Our target is a Caulobacter protein containing a lysozyme inhibitor LprI-like N-terminal domain.

Here is its sequence: MEQVQCFAGSRVAEDARLNRVYKALMARLKPAQRLALRDEQRAWIKDRDAACLPYYDETQYGQQGKVDGEECIIDRTILRANALARIGRR

And here is the starting nanobody, numbered sequentially like the target: EVQLQASGGGLVQPGGSLRLSCAASGITYDIFEMSWYRQAPGKQREVVATIVGATLAFYQDSVEGRFTISRDMAKNTVYLQMNSLKPEDTAVYFCNAIEYTLRQRDYWGQGTQVTVSS

Modelled complex:
């Protein structure tokens, strides 16, 4: 319980960072690039959820699955924000 | 270990076209982006075009409108279609891939020579 609550704070912080990096990059892009980035980000969200949400199935992973699911989402969110930030520094 | 094999260079006249290919093998992690760089004699290596995912493309100003980067996700291959070639485009062209991990390792292919000359 407390471990999951600790990850919830990190998830909020990392979601916020991803959103900031995404908005900053969008502001620099041409119209066609904005559409491409929007579509890539939508696909990334689907891929993240497909990879991470199965961990929340208690019949398969028990209560530990919630911890693994949060770590999965947080790790993937960090990777995405770092990758978008790399593009933005160009 | 990721290995990149670039091909498609050659000698063409000004106004001509070439298509470069770069096939990635040994992939154990997702590849976040692939790029083409070029290096002319006496100059620093510079990015020419980058593709992120399947569709998000960026171009150096001097090639925009003439060059098109694309990627076949199933074949893990990136292409550079180069049209309206100019003598200034003469360089060794290198492909680059960045793995989608926290380390963000770069992988480089061997260069392929492009020469635009009458």
């Amino acid at each position: 319980m407390e471990q999951v609550q600790c990850f919830a704070g990190s998830r909020v912080a990392e979601d916020a960072r991803l959103n900031r990096v995404y908005k900053a990059l969008m502001a620099r892009l041409k119209p066609a690039q904005r559409l491409a980035l929007r579509d890539e980000q939508r696909a990334w969200i689907k891929d993240r959820d497909a990879a991470c949400l199965p961990y929340y199935d208690e019949t398969q992973y028990g209560q530990q699955g919630k911890v693994d699911g949060e770590e999965c989402i947080i790790d993937r969110t960090i990777l995405r924000a770092n990758a978008l930030a790399r593009i933005g520094r160009r | 270990e990721v290995q990149l094999q670039a091909s498609g260079g050659g000698l063409v006249q000004p106004g001509g076209s070439l298509r470069l290919s770069c096939a990635a093998s040994g992939i154990t992690y997702d590849i976040f982006e692939m790029s083409w760089y070029r290096q002319a004699p006496g100059k620093q290596r510079e990015v020419v075009a980058t593709i992120v995912g399947a569709t998000l493309a960026f171009y150096q100003d001097s090639v925009e409108g003439r060059f098109t980067i694309s990627r076949d996700m199933a074949k893990n291959t990136v292409y550079l279609q180069m049209n309206s070639l100019k003598p200034e485009d003469t360089a060794v062209y290198f492909c680059n891939a960045i793995e989608y991990t926290l380390r963000q390792r770069d992988y480089w292919g061997q260069g392929t020579q492009v020469t635009v000359s009458s």

Every structure and binding outcome here is predicted by computation, not measured.

We begin with Phe58Leu and Tyr100Ile, and the predicted hold on the target is looser. In the binder's CDR2, Phe58 rests against the target's Leu29, Gln33 and Ile87, while Tyr100 in CDR3 hydrogen-bonds to Trp44 and lies against Leu79 and Arg80. With both rings gone, the binder cannot be placed reliably.

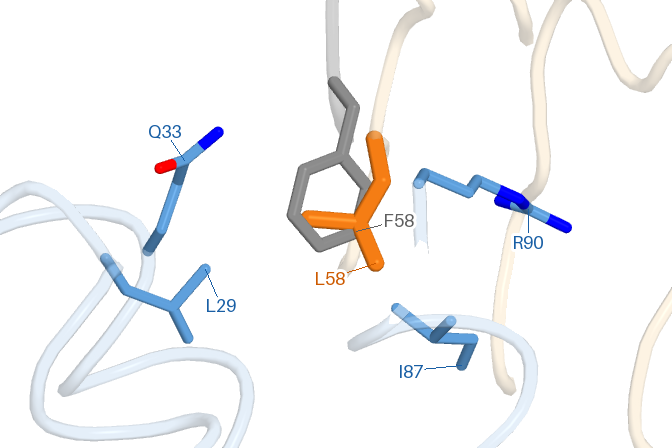
Phe58Leu near Leu29, Gln33 and Ile87, with the old side chain gray, the new one orange and target residues blue. Dashes in these pictures mark polar contacts in a single prediction; the description keeps to bonds found in a majority of the models.

Introduce Glu33Asn, Val52Ala and Tyr100Lys, and you get a decline in predicted binding. The binder's Glu33, in CDR1, loses the charge that pairs with the target's Arg90, and Val52, in CDR2, shrinks beside Ile87. Lysine adds positive charge near Arg80. Any of these could explain the uncertain placement.

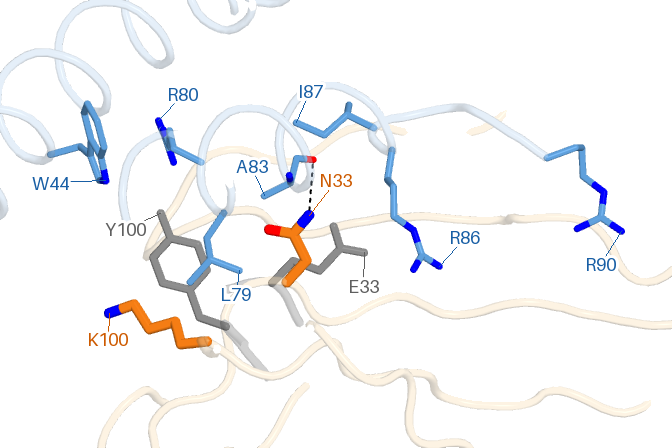
Tyr100Lys and Glu33Asn, with the target's Trp44, Arg80 and Arg90.

Following Val52Phe, the nanobody is predicted to bind far more strongly. Valine reaches only the target's Ile87, but the ring also covers Arg80, Ala83 and Leu84, probably burying more nonpolar helix surface. The binder's Phe32 trades Ile87 for Leu79, Tyr100 gives up its bond to Trp44, and Leu102 leaves Leu79. This becomes the current lead.

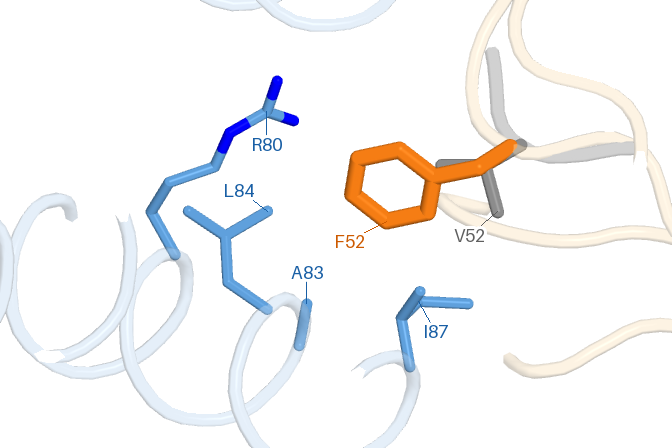
Val52Phe, with the target's Arg80, Ala83, Leu84 and Ile87.

Next, Glu33Asp with Phe52Tyr sharply reduces predicted binding, and no dependable pose emerges. In the current lead, Glu33 forms salt bridges with the target's Arg86 and Arg90, which the shorter aspartate may struggle to reach. Tyrosine, meanwhile, brings a hydroxyl into a largely nonpolar contact.

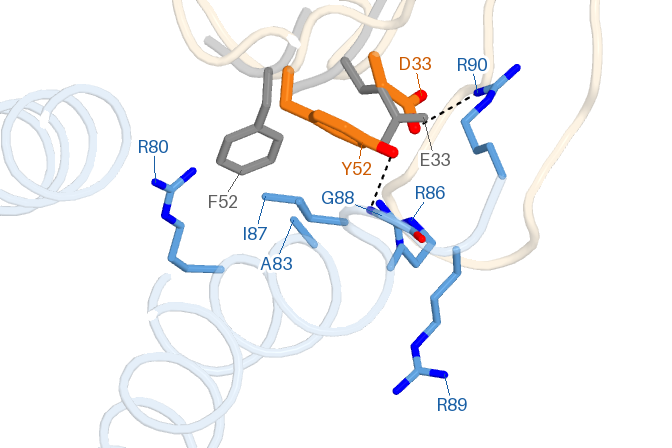
Phe52Tyr and Glu33Asp, with the target's Ala83, Arg86, Ile87 and Arg90.

Give the binder Phe32Tyr and Phe58Pro, and it will likely bind much worse. Phe32, in CDR1, sits against the target's Leu79, Arg80 and Ala83, where a hydroxyl may be awkward. Proline removes the ring at 58 and constrains the backbone. The pose is unresolved, and we cannot separate the two effects.

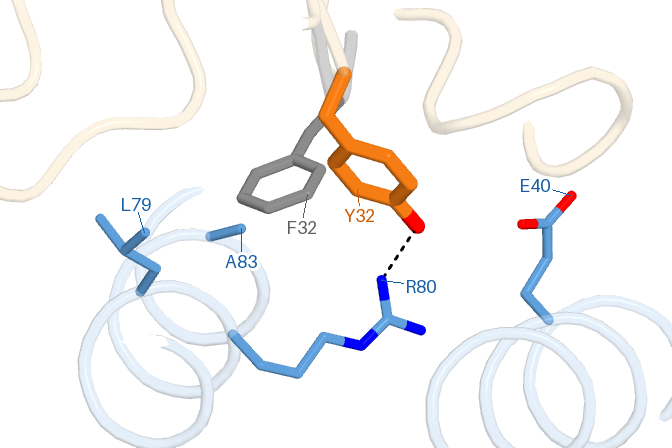
Phe32Tyr, with the target's Leu79, Arg80 and Ala83.

With Tyr100Arg alone, the modelled grip is far looser than the current lead's. Tyrosine touches the target's Ala83, whereas arginine puts a positive charge close to Arg80, so repulsion is a plausible cause. The binder's Phe32 also loses Leu79, and Phe52 loses Arg80 and Ala83.

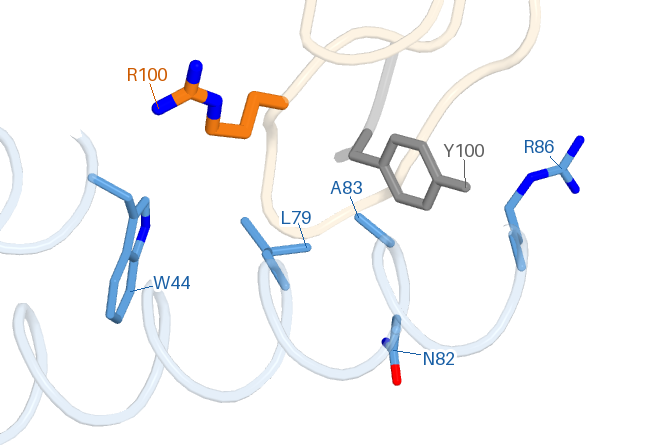
Tyr100Arg, with the target's Leu79, Ala83 and Arg86.

Bring Phe58Leu and Tyr100Ile back, now alongside Phe52, and predicted binding drops steeply. The rings that meet the target's Leu29, Gln33 and Ile87 on one side and Ala83 on the other become smaller aliphatic groups. Again the binder has no clear position, so Phe52 does not appear to compensate.

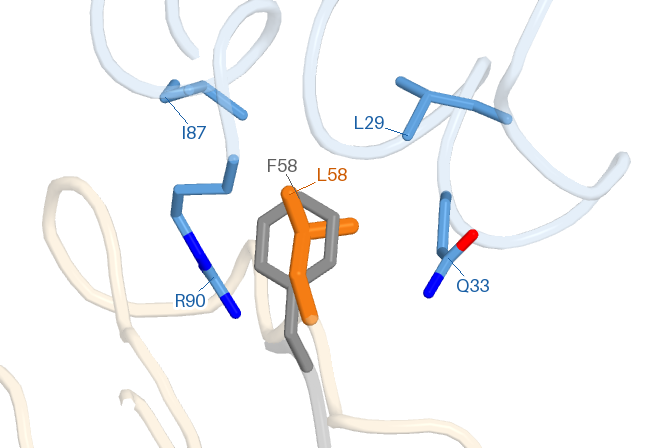
Phe58Leu, with the target's Leu29, Gln33, Ile87 and Arg90.

After Thr55Glu, the binder is expected to bind much more weakly. Thr55, in CDR2, hydrogen-bonds to the target's Glu40 through both backbone and side chain. Glutamate replaces a hydroxyl donor with a negative charge facing another, which may be why the model finds no settled arrangement.

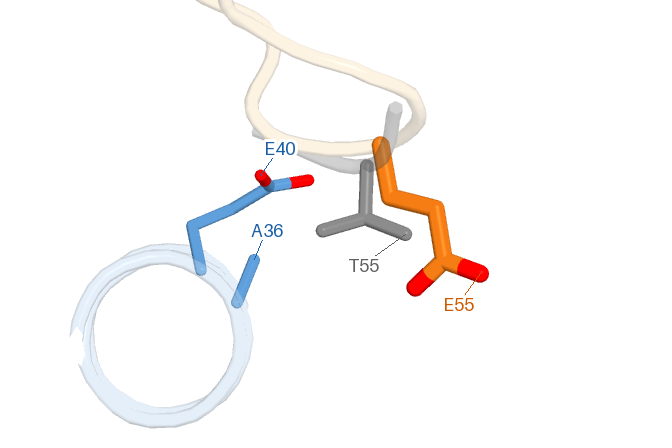
Thr55Glu, with the target's Ala36 and Glu40.

Phe52Ile greatly reduces computed binding and leaves the pose uncertain. Isoleucine is hydrophobic too, but it branches near the backbone, like the original valine. I infer that spanning the target's Arg80, Ala83, Leu84 and Ile87 takes the reach and flat face of a ring.

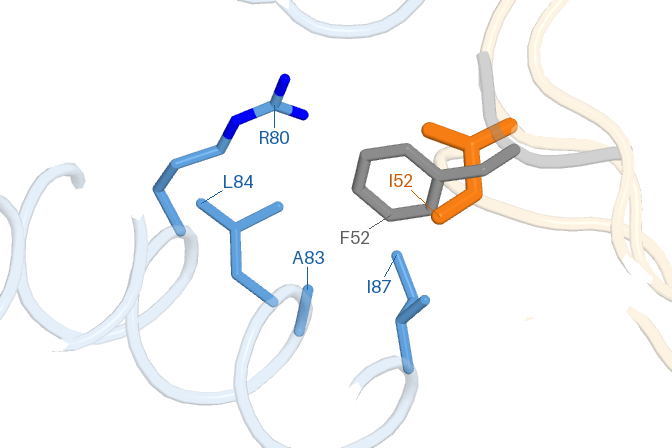
Phe52Ile, with the target's Arg80, Ala83, Leu84 and Ile87.

A candidate carrying Thr55Gly and Tyr100Ile will likely bind far worse. Glycine has no hydroxyl to offer the target's Glu40 and makes the loop more flexible, while isoleucine replaces the ring beside Ala83. With no trustworthy pose, either could be responsible.

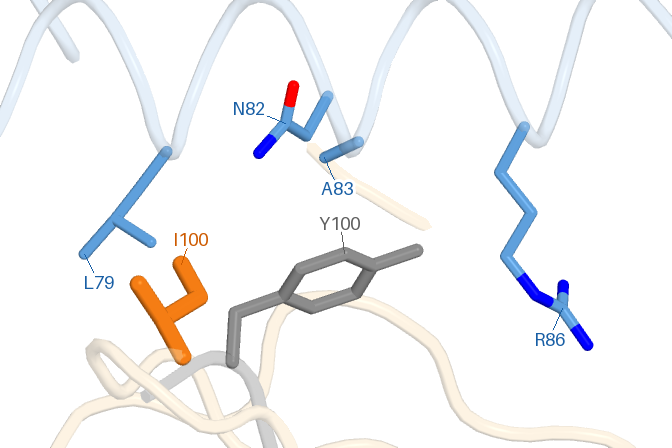
Tyr100Ile laid onto the earlier design's pose, with the target's Leu79, Ala83 and Arg86.

With Asp30Pro and Phe58Val, the predicted hold is much looser, and the placement is unclear. Asp30, in CDR1, only grazes the target's Arg76, though proline could reshape that loop. Valine may also be too short to cover Leu29, Gln33 and Ile87 as Phe58 does.

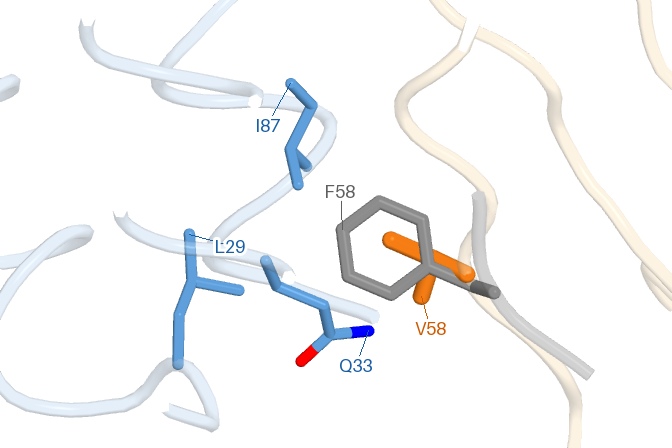
Phe58Val, with the target's Leu29, Gln33 and Ile87.

Introduce Gly53Lys, Ala54Asn and Thr55Tyr in CDR2, and modelled binding declines. Before, Gly53 just brushes the target's Glu40, while Ala54 and Thr55 hydrogen-bond to it. Now the pose shifts: Lys53 pairs with Asp47, Asn54 bonds to the backbone of Ala36, and Tyr55 finds no lasting partner. The binder's Glu33 picks up Arg80 and its Tyr37 picks up Arg86, but Phe32 and Phe52 lose contacts. The new polar links apparently do not repay those losses.

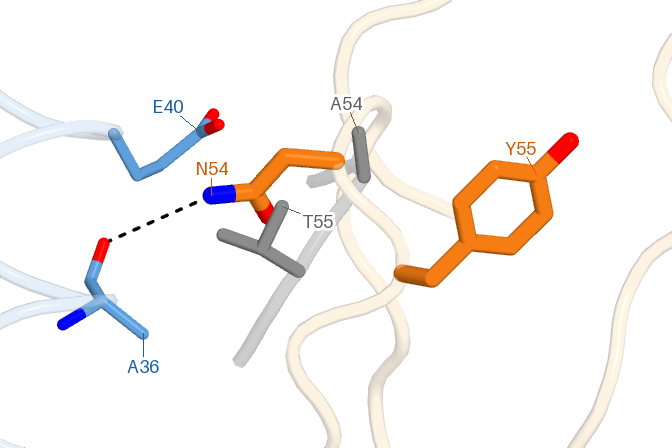
Ala54Asn and Thr55Tyr, with the target's Ala36 and Glu40.

Following Leu56Glu, predicted binding is far weaker, with no convincing pose. Leu56, in CDR2, nestles against the target's Gln33, Ala36 and Leu37. Burying a carboxylate there, near Glu40, would probably be costly.

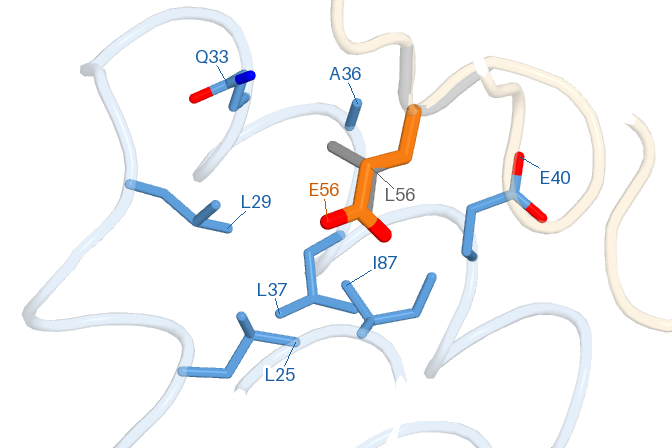
Leu56Glu laid onto the earlier design's pose, with the target's Gln33, Ala36, Leu37 and Glu40.

Together, Phe32Leu, Ile98Val and Leu102Ile improve predicted binding. Leu32 keeps the target's Ala83 but lets go of Leu79 and Arg80. In CDR3, Val98 still meets Arg86, and Ile102 reaches Leu79, where leucine had no stable contact. The binder's Tyr100 leaves Ala83, while Gln104 now bonds to the backbone of Asn82 and lies along Arg86. CDR3 may simply seat better, though no single substitution can take the credit. All three carry forward in the current lead.

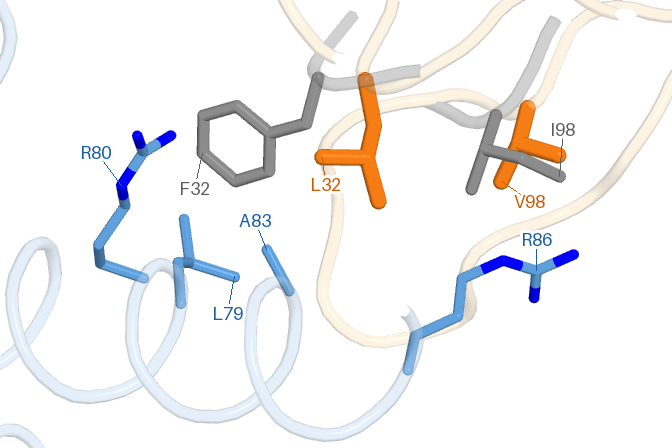
Phe32Leu and Ile98Val, with the target's Leu79, Arg80, Ala83 and Arg86.

Add Ala54Val and Tyr100Phe, and the binder will likely do much worse. Val54 keeps the backbone bond to the target's Glu40, but the ring at 100 moves from Leu79 to Ala83 and Arg86. The binder's Gln104 loses its links to Asn82 and Arg86. That suggests a disturbed CDR3, although valine may contribute.

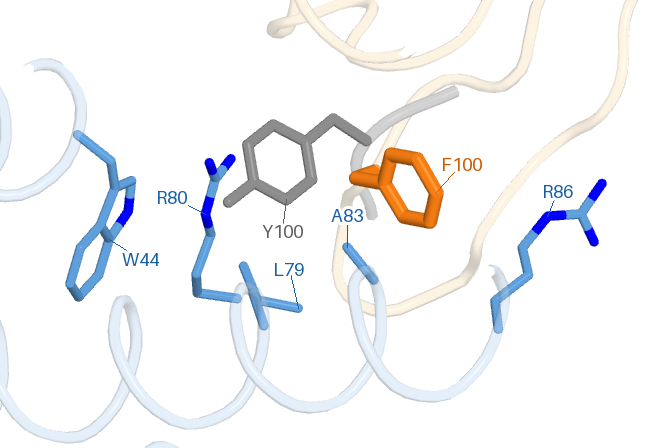
Tyr100Phe, with the target's Leu79, Ala83 and Arg86.

Against the current lead, Phe52Val, Ala54Asp and Thr55Asp give a far looser predicted hold. The ring touching the target's Ile87 is removed, and both residues that hydrogen-bond to Glu40 become acidic. Lost packing and repulsion could each explain why the pose is undetermined.

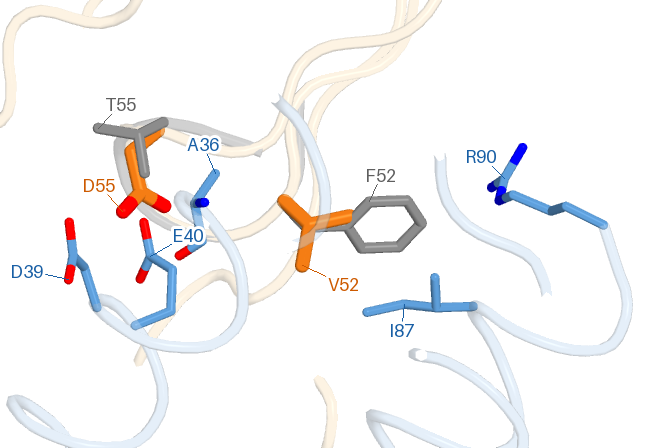
Phe52Val and Thr55Asp laid onto the earlier design's pose, with the target's Asp39, Glu40 and Ile87.

Make the substitution Val98Gln, and you get a large decline in computed binding. Glutamine hydrogen-bonds to the target's Arg86, where valine makes a nonpolar contact, but the binder's Gln104 loses its bond to Asn82 and its packing against Arg86. The new bond seems to cost more than it brings.

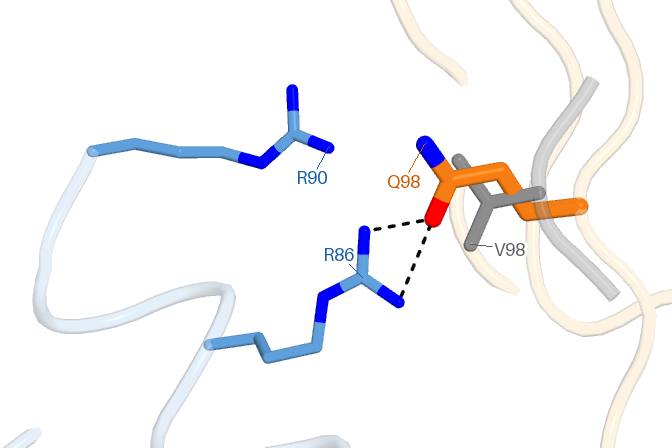
Val98Gln, with the target's Arg86 and Arg90.

Following Thr50Ser and Ala57Thr, both in CDR2, the nanobody is predicted to bind more strongly. Ser50 only skims the target's Arg90, as threonine does, and Thr57 preserves the backbone bond to Gln33. The binder's Gln104 drops a hydrogen bond to Arg86. These contacts do not explain the gain, but both substitutions stay.

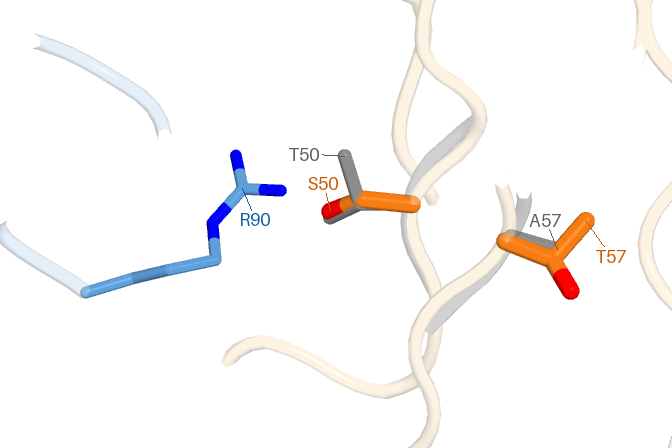
Ala57Thr and Thr50Ser, with the target's Arg90.

That candidate is the best overall, carrying Phe32Leu, Thr50Ser, Val52Phe, Ala57Thr, Ile98Val and Leu102Ile. Its interface is modelled with confidence, and it is predicted to bind far better than the starting design.

Its sequence is: EVQLQASGGGLVQPGGSLRLSCAASGITYDILEMSWYRQAPGKQREVVASIFGATLTFYQDSVEGRFTISRDMAKNTVYLQMNSLKPEDTAVYFCNAVEYTIRQRDYWGQGTQVTVSS

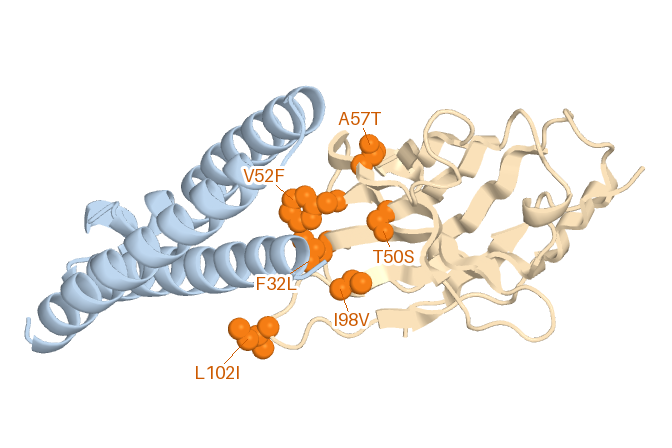
The final complex, target pale blue and binder pale orange, with side chains that differ from the start as orange spheres.

So what does this target want? The predictions favor nonpolar coverage of its helices, above all phenylalanine at binder position 52, against Arg80, Leu84 and Ile87. They favor Leu56 against Ala36 and Leu37, and keeping Phe58 against Leu29 and Ile87, although 58 is never changed alone. Smaller aliphatic residues at 32, 98 and 102 suit the target's Ala83, Arg86 and Leu79 as a set, with Tyr100 kept beside Leu79.

Around that core, the favored design has polar anchors. The binder's Ala54 backbone and Thr55 bond to Glu40, the backbone at 57 to Gln33, and Gln104 to the backbone of Asn82. Its Glu33 pairs with Arg86 and Arg90, and framework Glu64 with Lys30.

The predictions argue against acidic residues at 55 or 56, positive charge at 100, a branched aliphatic residue at 52, and glutamine at 98. Here, a new hydrogen bond or salt bridge is a poor trade when it displaces the contacts around it.